A tryptophan on the face of a β-sheet marks this site on a SnoaL-like domain-containing protein from Bacillota. Beside it runs a strip of methionine, isoleucine and phenylalanine side chains, bordered by charged residues. The binder is a helical miniprotein of 70 residues. Nothing here is measured in the laboratory: the structures and the effects on binding are all computed.

Target sequence: MNATHKQIVEAYFTGWISQNKQQILDTLREDVYIEECYGPCYSGKKQITTWLDNWFKRGEVLSWNITEEWFDQKKDTYMCKWQFECLYKEEKGRFDGMSIIIFANNQIKTIEEFQTTAKHEYPY

Starting binder: SDSDSDSDEERRSRRRFLKLLDLWRDYRSDPGSSLVRFLRSELRSMLRFARKYFPGARVFREAEAEVYSQ

Predicted structure:
Amino acid sequence: MNATHKQIVEAYFTGWISQNKQQILDTLREDVYIEECYGPCYSGKKQITTWLDNWFKRGEVLSWNITEEWFDQKKDTYMCKWQFECLYKEEKGRFDGMSIIIFANNQIKTIEEFQTTAKHEYPY
Amino acid sequence: SDSDSDSDEERRSRRRFLKLLDLWRDYRSDPGSSLVRFLRSELRSMLRFARKYFPGARVFREAEAEVYSQ
Repeated sequence: MNATHKQIVEAYFTGWISQNKQQILDTLREDVYIEECYGPCYSGKKQITTWLDNWFKRGEVLSWNITEEWFDQKKDTYMCKWQFECLYKEEKGRFDGMSIIIFANNQIKTIEEFQTTAKHEYPY
Repeated sequence: SDSDSDSDEERRSRRRFLKLLDLWRDYRSDPGSSLVRFLRSELRSMLRFARKYFPGARVFREAEAEVYSQ
């Protein structure tokens, strides 16, 4: 486990919880790429800033708890499972998921998010 | 087999599945790790769901032997 990488990831997550755009942006490389679990992609801090501005107008992250984590030193990659709760457009959301976070020079270069579910449900 | 079998939901599921499949392939040489066990469990859940709701999607069927044989 690389303590510096863990601290940076925690600053990213807590930045979302506290609605601290600058804290979030400070963890990221200028050439960052982030892919949300729903499909949208953002390249560079300008697109991330626009995303954060719009997201925080519509929602609030209530919690984002890392439940397990793994680090691959050769790939400079931090991976974690998490539980996420938010209020978005006045509706509560709750998701389990994971993130694959690639670093370069102790800053986040890539985040790929995947929604997972502790239980899959049949719609019928 | 075509126009209504490739819905937006199917395309998103396929993309998510392929990304997690690639991740699992990177680490599966250590099958005792909690990461590998978690990824395998998620992949198997996705395959069960796809078999029921996307039965014509080849990417899921083609991966079944690999995921279940480990």

The tryptophan is the target's W70, and the strip comprises M79, M98, I100 and F114. The binder's first helix lays L20 and L23 on the strip, while its second covers W70 and the methionines with L35, F38 and L39. Every mutation is in the binder, and each variant is built on and compared with the incumbent, the best design up to that point.

D26F replaces a helix 1 aspartate that forms a salt bridge with the target's K75. The variant is a poorer predicted binder. The phenylalanine rests against the lysine, and binder S45 loses the target's H120. A large ring probably gains too little at this polar border to pay for the charge pair it removes.

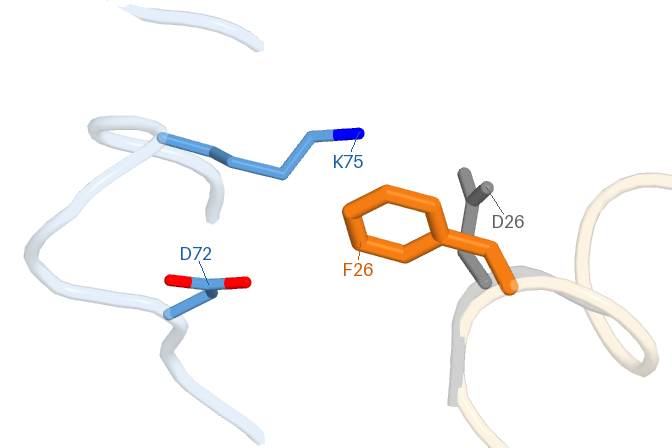
D26F beside target D72 and K75, with the old side chain gray, the new one orange and target residues blue. Here and below, any dashes link polar atoms that lie close in one sampled model; only those that persist from model to model count as bonds in the text.

L39F+E42H+Y53H changes helix 2 residues that touch the target's M98, T116 and Y122, respectively. The result is a predicted loss. The pose shifts: F39 keeps M98, H42 moves to target F114, H53 finds no steady partner, and binder S34 gives up its hydrogen bond to W70. New rings at 39 and 42 may disturb the seating of the helix, but the mutations cannot be separated.

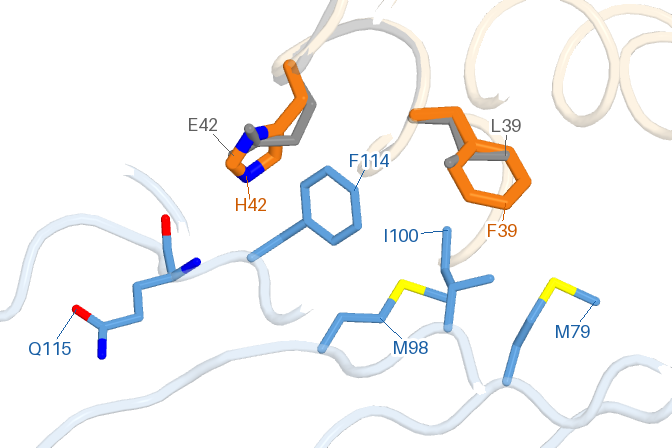
E42H and L39F near target M98, I100 and F114, with the old binder laid onto the new pose.

R16H+F38R+L39S alters an arginine hydrogen-bonded to the target's Q115 backbone, a phenylalanine lying against W70, K81, M98 and T116, and a leucine on M98. A large predicted loss follows, with no reliable placement of the binder. Polar replacements probably suit the greasy patch badly, and an arginine at 38 would also face the positive charge of target K81.

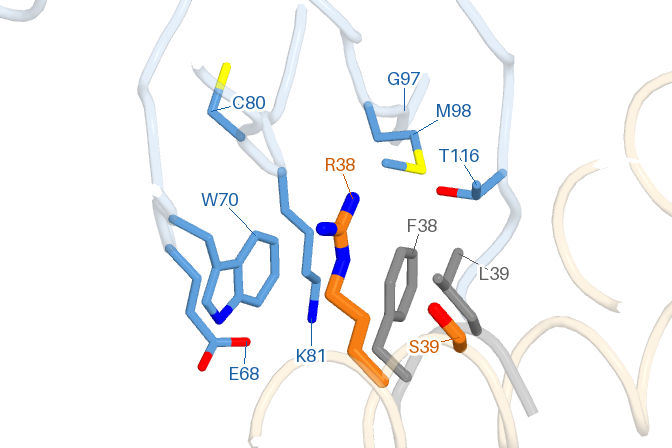
F38R and L39S near target W70, K81 and M98, with the variant laid onto the earlier pose.

K19Y exchanges a helix 1 lysine that pairs with the target's E112 and leans on F114. This is a poorer predicted binder. The tyrosine reaches target I100 and I102 and hydrogen-bonds to T77, but the pose shifts and binder R16 trades the Q115 backbone for a salt bridge with E35. The rigid ring may fit only by displacing the helix.

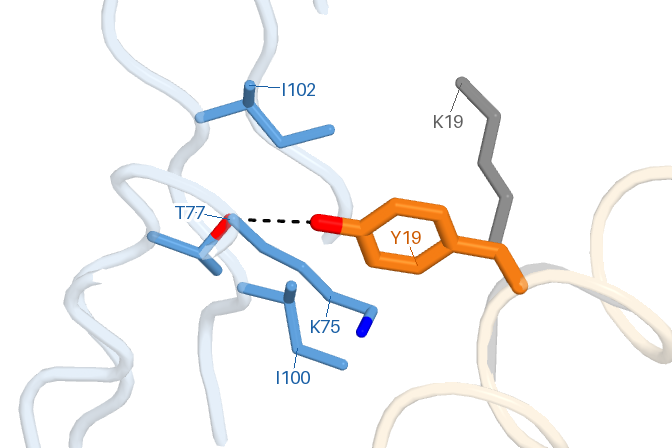
K19Y near target T77, I100 and I102, with the old binder laid onto the new pose.

K19R+L23E+F38N changes that same lysine, the leucine over the target's M79 and I100, and the phenylalanine beside W70. Predicted binding falls sharply, and the complex cannot be modelled with confidence. Arginine keeps the charge at 19, so the likelier cause is the loss of hydrophobic cover on both helices.

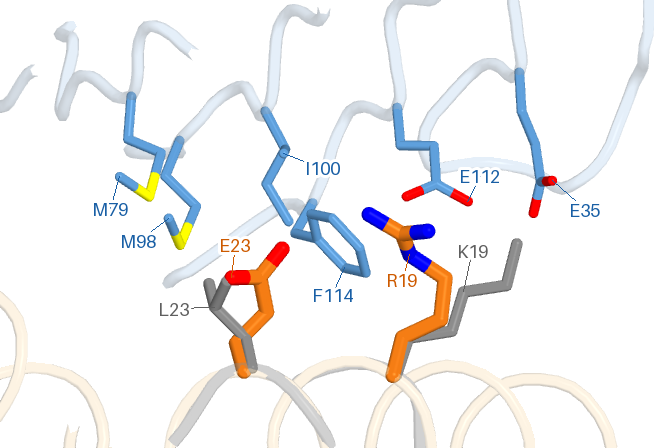
K19R and L23E near target M79, I100 and E112, with the variant laid onto the earlier pose.

E42V replaces a helix 2 glutamate lying against the target's T116. It is a predicted gain and becomes the incumbent. The valine only grazes target M98 and T116, but the pose shifts: binder K19 leaves F114, and R16 exchanges the Q115 backbone for a salt bridge with E35 and a hydrogen bond to the E113 backbone. Removing a charge beside the hydrophobic strip plausibly lets the binder settle more comfortably.

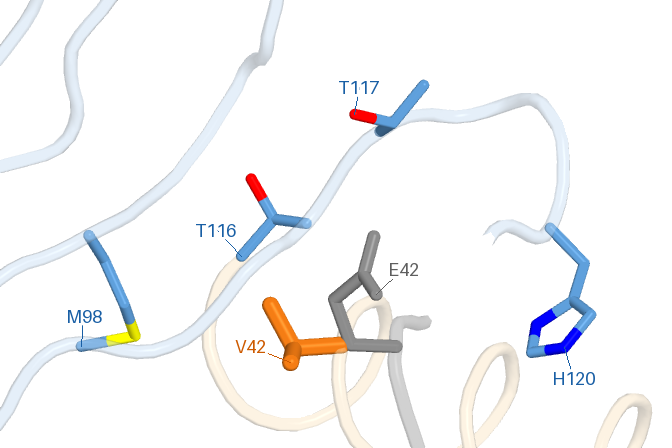
E42V beside target M98, T116, T117 and H120.

D26S+Y27H+F38L changes the aspartate paired with the target's K75, a tyrosine that hydrogen-bonds to D72 and touches M79, and the phenylalanine on W70, K81 and M98. The variant is a better predicted binder, and all three mutations are kept. S26 makes only glancing contact, H27 retains the bond to D72, and L38 retains the phenylalanine's partners. The pose shifts again, bringing binder R12 into a salt bridge with target E35. Smaller side chains may allow a closer fit, though no single mutation can take the credit.

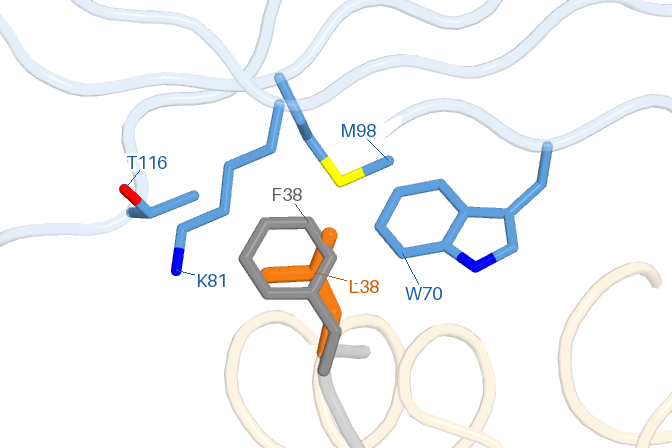
F38L beside target W70, K81, M98 and T116.

L23I+S34L alters the leucine against the target's K75, M79 and I100, and a helix 2 serine now hydrogen-bonded to E68 and W70. The predicted loss is large, and no dependable pose emerges. Leucine cannot make the serine's hydrogen bonds, and isoleucine's branch near the backbone may fit the strip poorly; either could be responsible.

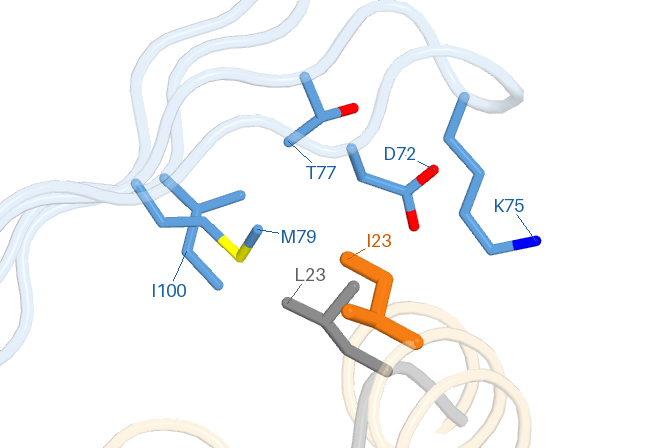
L23I among target K75, T77, M79 and I100.

R12K+L38M replaces the arginine that engages the target's E35 and the backbone of E36 and G39, along with the leucine beside W70. This is a much poorer predicted binder. K12 still touches E35 and bonds to G39, but loses the salt bridge and the E36 bond. M38 keeps the leucine's partners, while binder L23 and L39 slip off target I100 and M98. Lysine probably cannot reproduce arginine's spread of hydrogen bonds, although the methionine may share the blame.

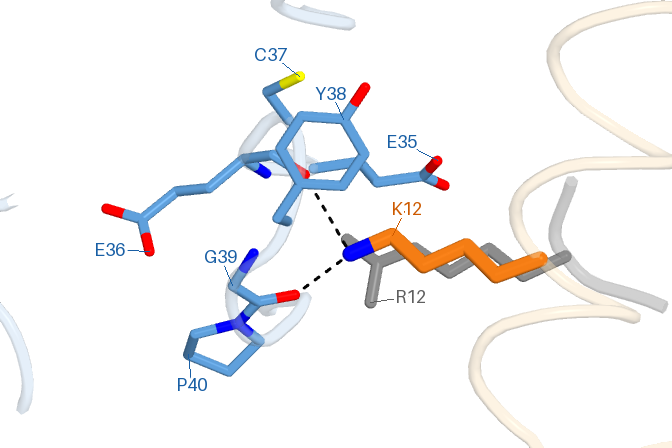
R12K beside target E35, E36 and G39.

L20F enlarges a helix 1 leucine seated on the target's I100 and F114. This one mutation brings a large predicted loss and leaves the binder's position uncertain. The chemistry remains hydrophobic, so the likely trouble is too little room for a ring.

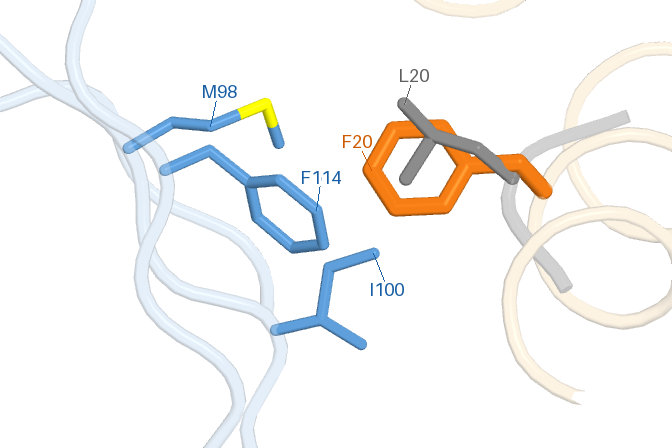
L20F beside target M98, I100 and F114.

S45Q+V59F changes residues in helices 2 and 3, neither in steady contact with the target. The pair gives a predicted gain and is carried forward. Q45 hydrogen-bonds to the target's Q115 backbone, F59 stays off the interface, and binder R12 loses its bond to G39. Glutamine's longer reach is the visible explanation, but an effect of F59 on the binder's fold cannot be excluded.

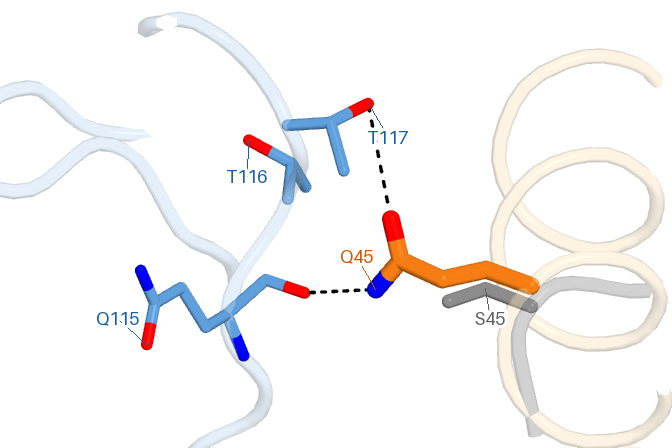
S45Q beside target Q115, T116 and T117.

R16F+L35F replaces the arginine that meets the target's E35, F114 and E113 backbone, and the leucine on W70 and M79. The variant is a far poorer predicted binder, without a trustworthy docked position. Phenylalanine offers neither charge nor hydrogen bonds at 16, and it may crowd the tryptophan at 35.

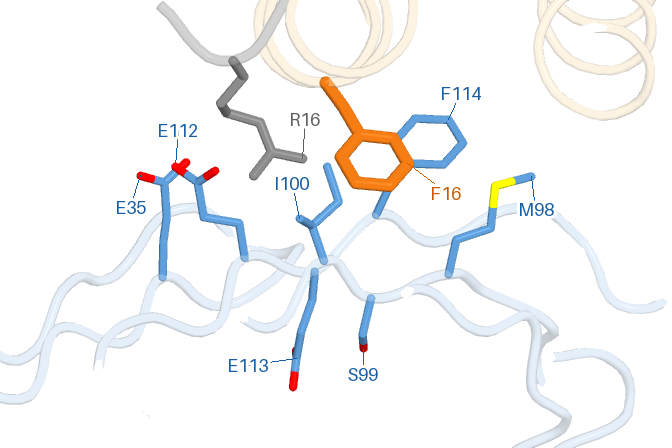
R16F near target E35, E112, E113 and F114.

K19L+Y53H changes the lysine paired with the target's E112 and a tyrosine that by now has no steady partner. A better predicted binder results and takes over as incumbent. L19 lies against target I100 and E112, binder R16 picks up the salt bridge to E112, and H53 stays clear of the target. Leucine seems to extend the hydrophobic cover without tyrosine's bulk, though its effect is not isolated from Y53H.

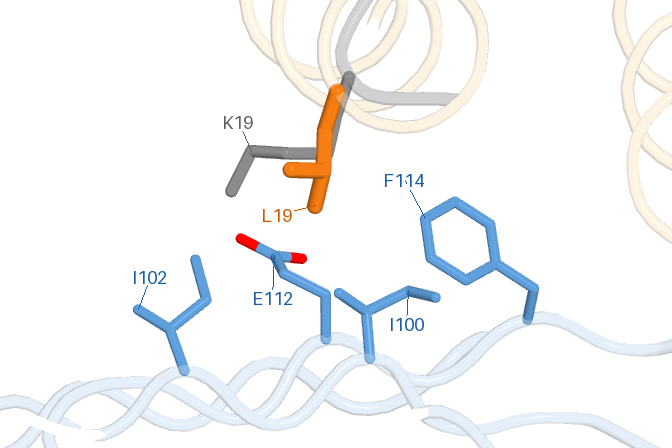
K19L among target I100, I102, E112 and F114.

R15N+R16M+S34G alters an arginine bonded to the target's Y33 and E35, the arginine bridging E35 and E112, and the serine bonded to E68 and W70. The outcome is a predicted loss. N15 has no lasting contact, G34 just brushes W70, and M16 turns toward target I100, I102 and E112. In the shifted pose, binder L19 leaves I100 and L20 leaves F114. The lost polar bonds probably help hold the helices in register.

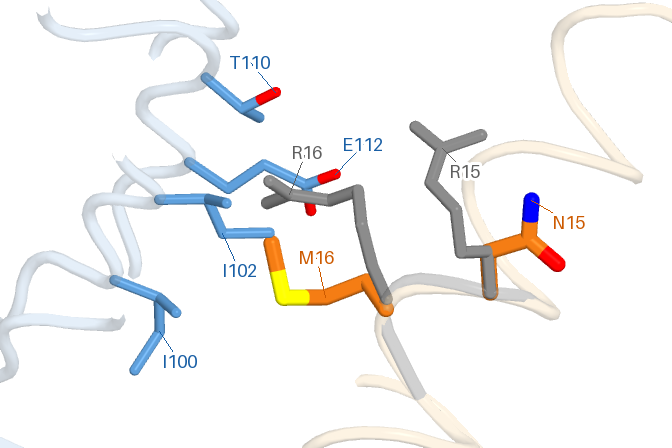
R16M and R15N near target I100, I102 and E112, with the old binder laid onto the new pose.

L38Y mutates the leucine against the target's W70, K81 and M98. It is a far poorer predicted binder. The tyrosine keeps those partners, while binder R15 loses its bond to Y33 and V42 loses contact with F114. These changes hardly explain so large a drop, though the ring and its hydroxyl may fit badly in the present pose.

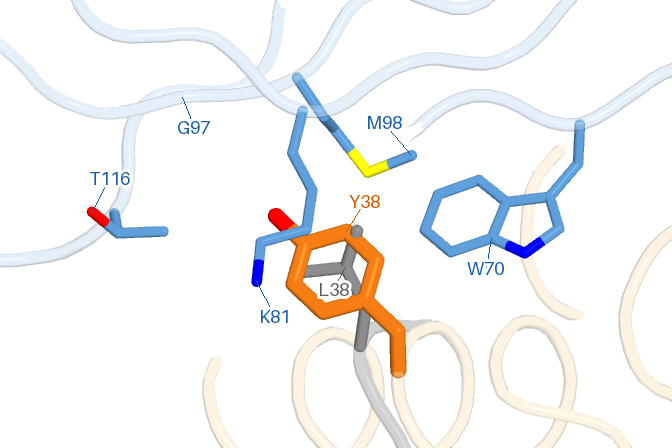
L38Y beside target W70, K81 and M98.

R16S+S34K+M46L changes the arginine between the target's E35 and E112, the serine bonded to E68 and W70, and a helix 2 methionine on F114. Together they give a predicted loss. S16 hydrogen-bonds to both glutamates, K34 forms a salt bridge with E68 but has no bond to W70, and L46 keeps F114. The neutral serine is probably an incomplete substitute for arginine, and the lost tryptophan bond may add to the cost.

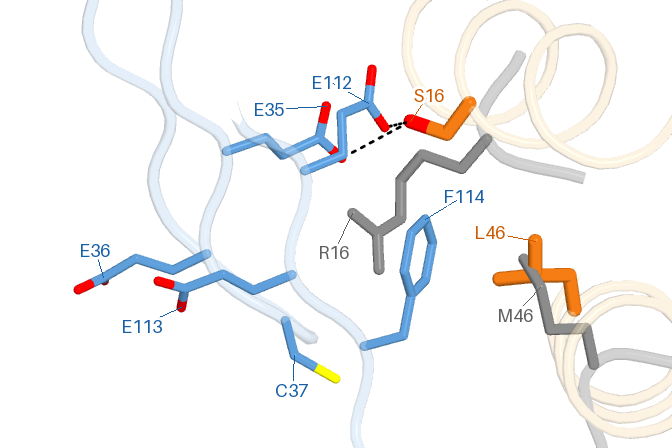
R16S and M46L near target E35, E112 and F114.

R16Y+S34T replaces the same glutamate-bridging arginine and the serine at the target's E68 and W70. The predicted loss is large, with no binding arrangement that can be trusted. Threonine preserves a hydroxyl, so suspicion falls mainly on the bulky, uncharged tyrosine, although the extra methyl at 34 could also interfere.

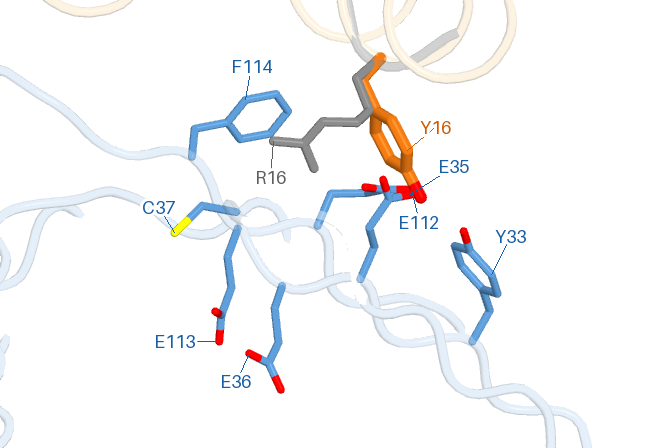
R16Y near target E35, E112 and F114, with the variant laid onto the earlier pose.

The best design overall carries K19L+D26S+Y27H+F38L+E42V+S45Q+Y53H+V59F. It is a far better predicted binder than the start, and its interface is modelled with confidence.

Final binder: SDSDSDSDEERRSRRRFLLLLDLWRSHRSDPGSSLVRLLRSVLRQMLRFARKHFPGARFFREAEAEVYSQ

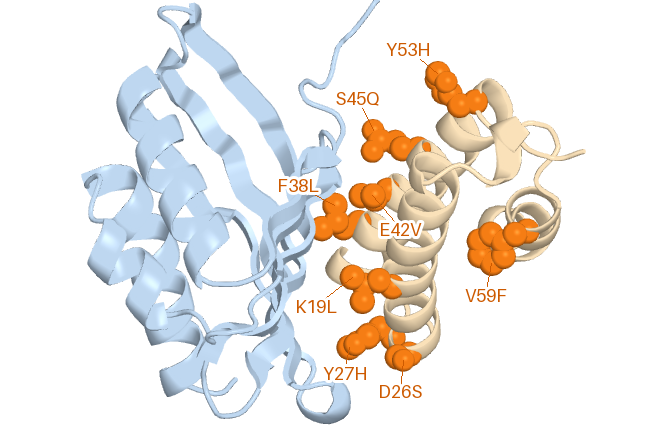
The final complex, with the target pale blue, the binder pale orange and side chains that differ from the start as orange spheres.

The predictions favor a binder that covers the target's hydrophobic strip with medium-sized aliphatic side chains. Leucines at 19, 20 and 23 share target I100, with L20 also reaching F114 and L23 reaching M79. Leucines at 35 and 38 flank W70, and V42 and M46 meet F114.

Around that core, the models favor arginines at binder positions 12, 15 and 16 facing the target's E35, with R16 also engaging E112 and the E113 backbone. Every variant that replaces R16 is a predicted loss, although each carries other mutations too. The remaining polar contacts come from a small hydroxyl at 34 for target E68 and W70, histidine at 27 for D72, aspartate at 22 for K75, and glutamine at 45 for T117 and the Q115 backbone.

The clearest thing to avoid is added aromatic bulk: K19Y, L20F, D26F and L38Y are each a predicted loss on their own. The predictions also favor an uncharged residue at 42 and, on the weaker evidence of combined mutations, keeping polar side chains out of 23, 38 and 39.